The binder, a nanobody, covers a stretch of strands on its target, a C2H2-type domain-containing protein from Actinoplanes, together with neighbouring loops and the edge of a helix. The surface combines exposed backbone, nonpolar side chains and a few charges.

Target sequence: MREAVVPYDCADCGHDATAAFGELLLHGRLHWSLSHACAAGPIEACGRDESPTGLRQALLDQCGTYHLRLLSGDHVRVMKVLRDRGTSLRDIPAAVAALRDPGLPGTEAELRLLATHLAAIGATVRLERPG

Starting nanobody sequence: EVQLAESGGGLVEPGGSLRLSCAASGRISSILVMGWGRQAPGKQRELVATINSDGSTNYVDSVKGRFTISRDNAKNTVYLQMNSLKPEDTAVYYCNAVILTSGSRAGGSWGQGTQVTVSS

This is the structural model for those sequences.
């Protein structure tokens, strides 16, 4: 699991403290975690399905932006996967276009989940690492 | 900065009940989690119960079925209903919140704590 180190403002450890933020796939769902090793006791938060936007951005900045490329797949079925994932109807044409070229950007965990869903409808995809 | 205002602790006989409250205020963009930890004399602080922004909850095994965490989103307040209290539940109970203030900046802390004593 890749993790980003983020600033953490802690009353016990000071304003220069840090926390680790990460994402992982578990049982077909995106999970995220944030942990701070506080002197007064561990502080943890976690959630599912959607990572907090600011913490997600730290993953992109520190661990790199992945891209998912659609190599083949039925157009209508691909659109349905994107809609079921939460893409608005307005944004679907742009998301499909990005999937084809240059690749839909995201975190590794987000895109591996999308790849699983696209593979399930018979699409062929490639996950492209940063850099 | 987040301020946590805790209340509801006290002395209770075994089998009794208490309800703890904690209100969060201050510069908060979003609350990732609110919860409760406890620290008994001579022991490390442990997380007891948490509630996420989507309402999902987690409990340490020793309190499952006896404690219930709940939240009032309008007041940024979390509650811990503690039933069937046992002497081993005696501890200082600390409110905890993890929040975002801006960008990728996270923050939060433990509150000052409220004493819960279960004794005959």

Residues are numbered sequentially along each chain, without an antibody numbering scheme. All structures and outcomes described here come from computation, and none has been measured experimentally.

## Trial 1: Arg105Phe

With Arg105Phe in CDR3, the modelled interface deteriorates. The arginine lies against target Pro7 and hydrogen-bonds to the backbone of His15. Phenylalanine instead meets target Tyr8, Leu34, Pro52 and Leu55, and the binder shifts. Backbone bonds to target Asp9 are rearranged, and binder Leu100 loses target Leu55. The new nonpolar contacts apparently do not repay this disturbance.

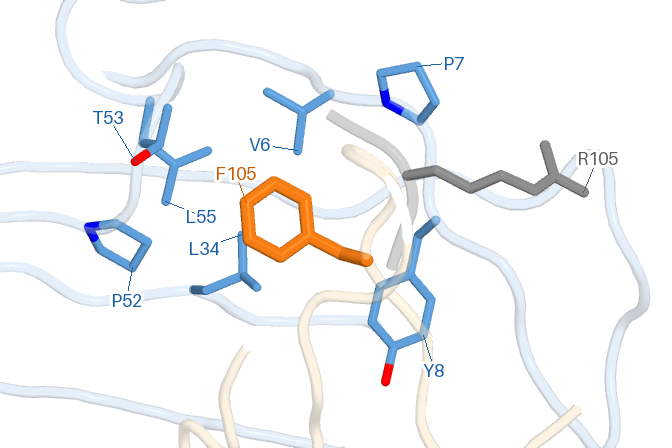
Arg105Phe near target Pro7, Tyr8, Leu34, Pro52 and Leu55, with the old binder laid onto the new pose, the old side chain gray, the new one orange and target residues blue. Dashes in these pictures mark polar contacts in a single prediction; the text goes by what most predictions agree on, which may be fewer bonds.

## Trial 2: Gly103Pro

Gly103Pro, also in CDR3, is predicted to strengthen binding and is carried forward. Glycine only grazes target Gly54, whereas proline forms a backbone hydrogen bond with it, and binder Trp110 gains contact with target Ala40. Replacing flexible glycine may help the loop hold its bound shape.

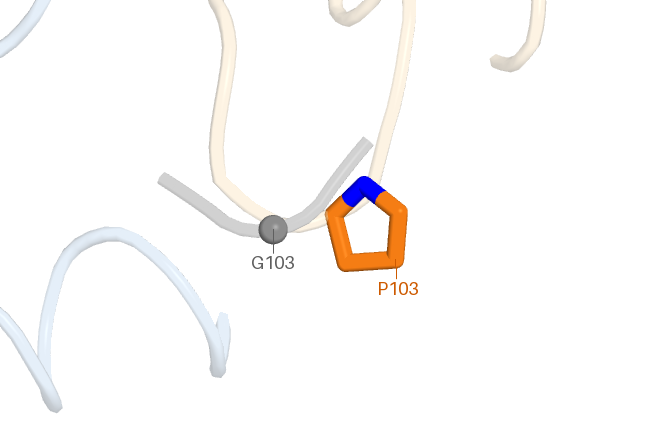
Gly103Pro, with no target residue close enough to be drawn.

## Trial 3: Gly107Pro

The modelled interface deteriorates sharply with Gly107Pro. This CDR3 glycine hydrogen-bonds through its backbone to target Tyr8, and the variant cannot be placed reliably on the target. Proline lacks an amide hydrogen and restricts backbone angles, either of which could disrupt pairing with the target strand.

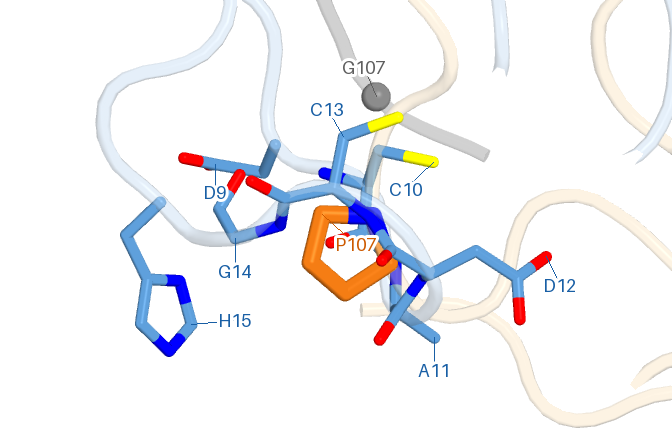
Gly107Pro laid onto the earlier design's pose, beside target Asp9 through His15.

## Trial 4: Asn52Gln

Asn52Gln in CDR2 leaves predicted binding essentially unchanged and is not kept. Both amides touch target Cys46, but the longer glutamine loses the hydrogen bond to its backbone, suggesting that this bond contributes little.

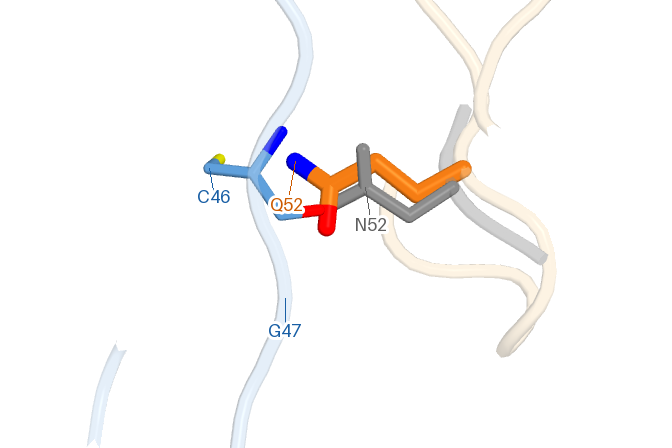
Asn52Gln beside target Cys46 and Gly47.

## Trial 5: Leu32Tyr

Leu32Tyr in CDR1 is predicted to weaken binding greatly. Leucine rests against target Trp32, and tyrosine reaches Pro52 as well. Binder Ala106 gains target Leu34, while binder Arg105 loses its bond to target His15. The larger ring may crowd this nonpolar patch, although the contacts hardly explain so large an effect.

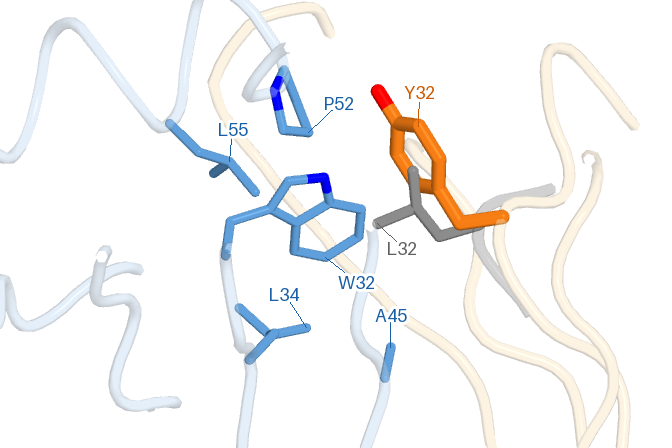
Leu32Tyr among target Trp32, Leu34, Ala45, Pro52 and Leu55.

## Trial 6: Ser56Tyr + Gly108Arg

When Ser56Tyr in CDR2 accompanies Gly108Arg in CDR3, the modelled interface deteriorates. Position 56 remains peripheral, brushing target Cys46 instead of Arg48. Arg108 keeps the backbone bond to target Asp9 and reaches Ile43, but loses glycine's bond to Tyr8. Binder Arg45 also lets go of target Ala40, and binder Val98 of target Ala45. Neither substitution can be blamed alone.

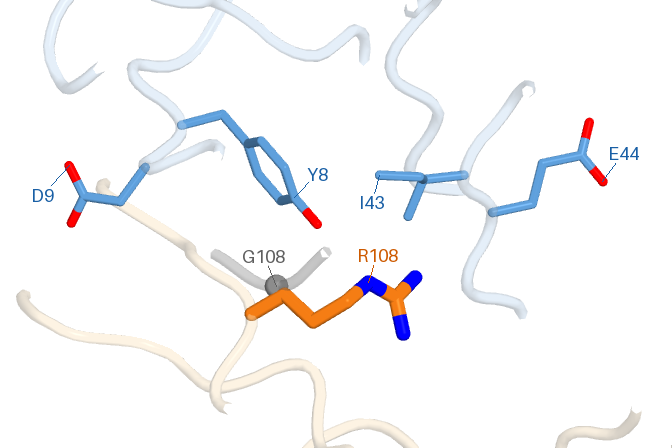
Gly108Arg beside target Tyr8, Asp9, Ile43 and Glu44.

## Trial 7: Ser104Ile

Ser104Ile in CDR3 is predicted to weaken binding. Both residues contact only target Gly54, and the neighbouring binder Pro103 loses its backbone bond to that residue. The bulkier hydrocarbon finds no new partner and may nudge the loop away from the helix.

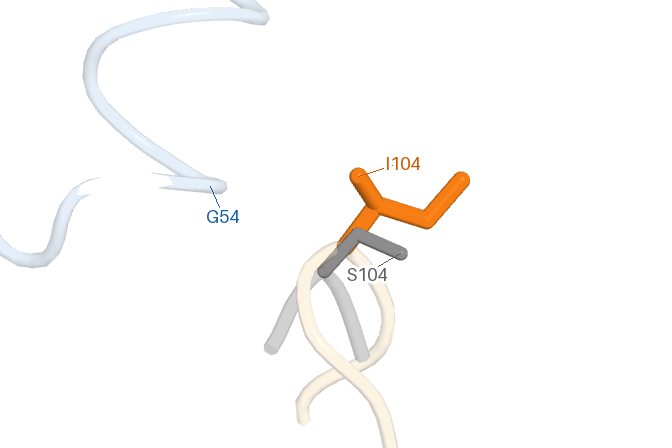
Ser104Ile next to target Gly54.

## Trial 8: Gly107Asp + Ser109Asp

The CDR3 pair Gly107Asp + Ser109Asp makes the modelled interface deteriorate severely. Beforehand, Gly107 bonds to target Tyr8 and Ser109 lies against target Ala11; afterwards, no dependable binding arrangement emerges. Two new carboxylates near target Asp9 and Asp12 could be repelled, or position 107 may have no room for a side chain.

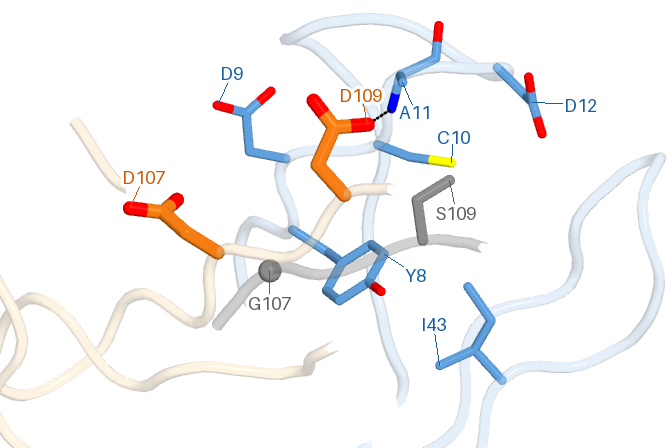
Gly107Asp + Ser109Asp near target Tyr8, Asp9, Ala11, Asp12 and Ile43.

## Trial 9: Leu100Gln

Predicted binding weakens with Leu100Gln in CDR3. Leucine makes a hydrophobic contact with target Leu55, whereas glutamine merely skims Pro52, Gly54 and Leu55. Binder Pro103 also loses its bond to target Gly54. A polar amide seems a poor match for this nonpolar surface.

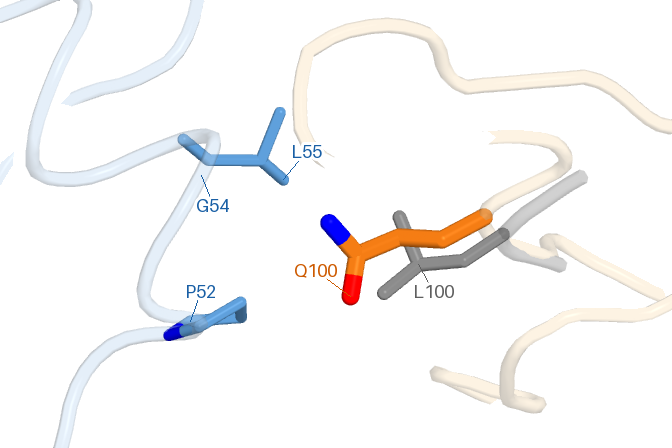
Leu100Gln facing target Pro52, Gly54 and Leu55.

## Trial 10: Asn52Leu + Pro103Asp

Asn52Leu + Pro103Asp leaves the modelled interface about level, and the pair is not retained. In CDR2, leucine keeps contact with target Cys46 without the hydrogen bond. In CDR3, aspartate gives up the backbone bond to target Gly54 and only brushes Thr53 through Leu55. Unless the two effects cancel, neither bond is essential, and proline is not the only acceptable replacement for Gly103.

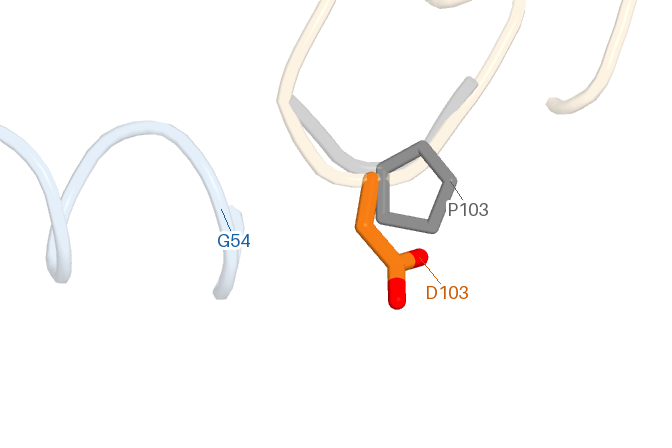
Pro103Asp next to target Gly54.

## Trial 11: Val98Arg + Ala106Gln

Val98Arg + Ala106Gln, both in CDR3, is predicted to weaken binding drastically. Val98 had covered target Ala45, while Ala106 had touched target Tyr8 and paired with the backbone of Asp9. The variant's position on the target becomes uncertain. Long polar side chains probably fit badly where small nonpolar ones sat, though their separate effects are unknown.

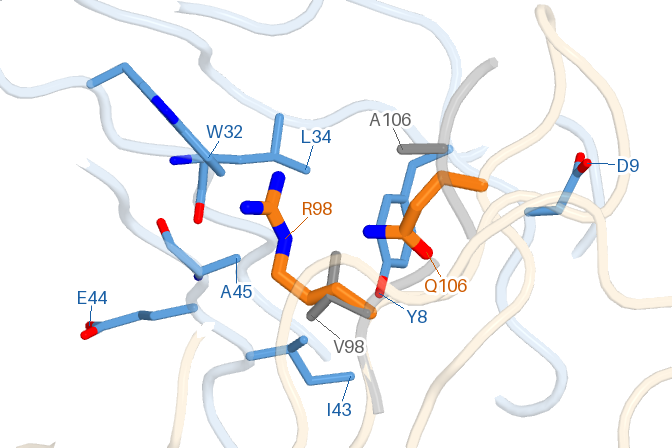
Val98Arg + Ala106Gln laid onto the earlier design's pose, near target Tyr8, Asp9, Leu34, Ile43 and Ala45.

## Trial 12: Gly108Asn

With Gly108Asn in CDR3, the modelled interface improves, giving a new best design so far. Glycine offers only backbone bonds to target Tyr8 and Asp9. Asparagine keeps the Asp9 pairing, hydrogen-bonds to Tyr8 and nestles against both Tyr8 and Ile43. These additions appear to outweigh the loss of binder Arg45's hold on target Ala40 and binder Pro103's bond to target Gly54.

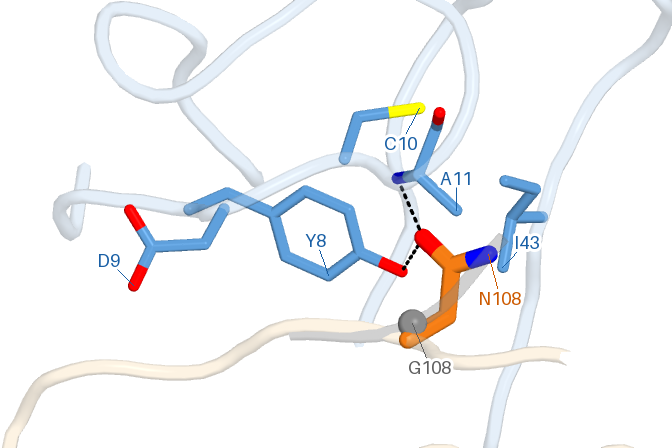
Gly108Asn among target Tyr8, Asp9, Cys10, Ala11 and Ile43.

## Trial 13: Ser104Thr

Ser104Thr makes no appreciable difference to predicted binding, so serine stays in CDR3. Both residues lie at the fringe of target Val6, Pro7, Gly54 and Leu55. A small hydroxyl-bearing side chain seems sufficient, and the extra methyl group adds no firm contact.

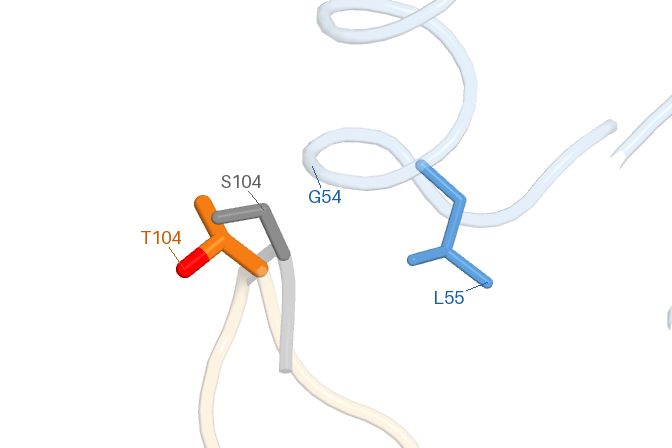
Ser104Thr near target Gly54 and Leu55.

## Trial 14: Leu32Tyr

Leu32Tyr, now made in the design carrying Asn108, is predicted to weaken binding. Here leucine already touches both target Trp32 and Pro52, and tyrosine has the same partners. The contacts do not explain the decline, but both tests favor leucine at this CDR1 position.

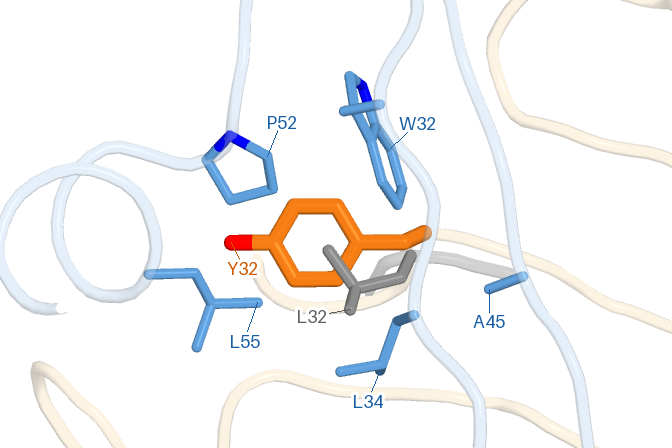
Leu32Tyr beside target Trp32, Leu34, Ala45, Pro52 and Leu55.

## Trial 15: Val98Ile + Ile99Val

The modelled interface improves with Val98Ile + Ile99Val in CDR3, and both are kept. Ile98 retains target Ala45 and extends to Ile43, while position 99 has no consistent target contact before or after. Binder Asn52 loses target Cys46. Fuller hydrophobic packing at position 98 is a plausible cause, but the substitutions are not tested separately.

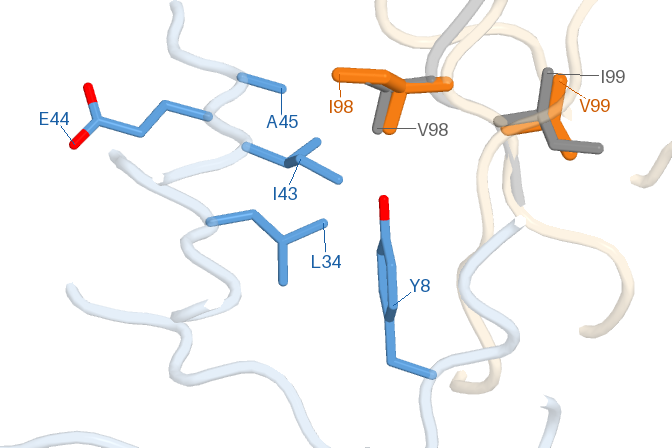
Val98Ile + Ile99Val near target Tyr8, Leu34, Ile43, Glu44 and Ala45.

## The final design and the target's preferences

The best design overall carries Val98Ile + Ile99Val + Gly103Pro + Gly108Asn. It is predicted to bind far better than the starting nanobody, with a confidently modelled interface.

Final nanobody sequence: EVQLAESGGGLVEPGGSLRLSCAASGRISSILVMGWGRQAPGKQRELVATINSDGSTNYVDSVKGRFTISRDNAKNTVYLQMNSLKPEDTAVYYCNAIVLTSPSRAGNSWGQGTQVTVSS

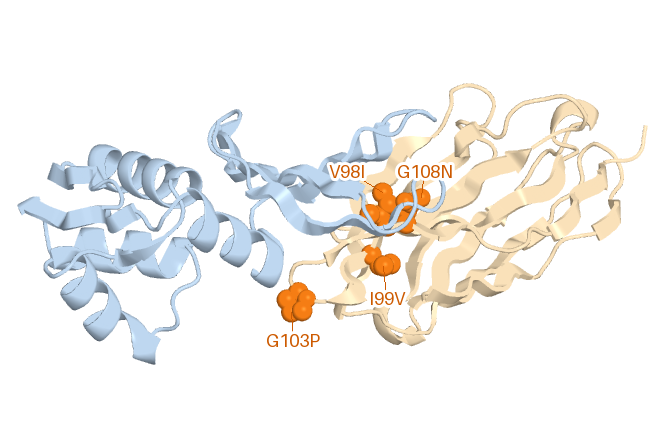
The final complex, with the target pale blue, the binder pale orange and side chains that differ from the start as orange spheres.

The predictions favor a CDR3 that pairs its backbone with the target strand from Pro7 to Asp9. This suits a small Ala106, glycine at 107, and the compact amide of Asn108, which bonds to target Tyr8 and Ala11. Binder Arg105 and Asp54 supply salt bridges to target Asp9 and Arg48 in the final model, although Asp54 is never varied.

The nonpolar surfaces favor aliphatic partners: binder Ile98 against target Ile43 and Ala45, binder Leu32 and Val33 against Ala45, and binder Leu100 against target Leu55. Near the helix, binder position 103 does better with proline than glycine, and 104 suits serine or threonine. Binder position 52 appears tolerant.

The models argue against the aromatic rings tried at binder positions 32 and 105, proline at 107, glutamine at 100 and isoleucine at 104. On the evidence of paired substitutions only, they also discourage aspartates at 107 and 109, long polar side chains at 98 and 106, and Tyr56 combined with Arg108.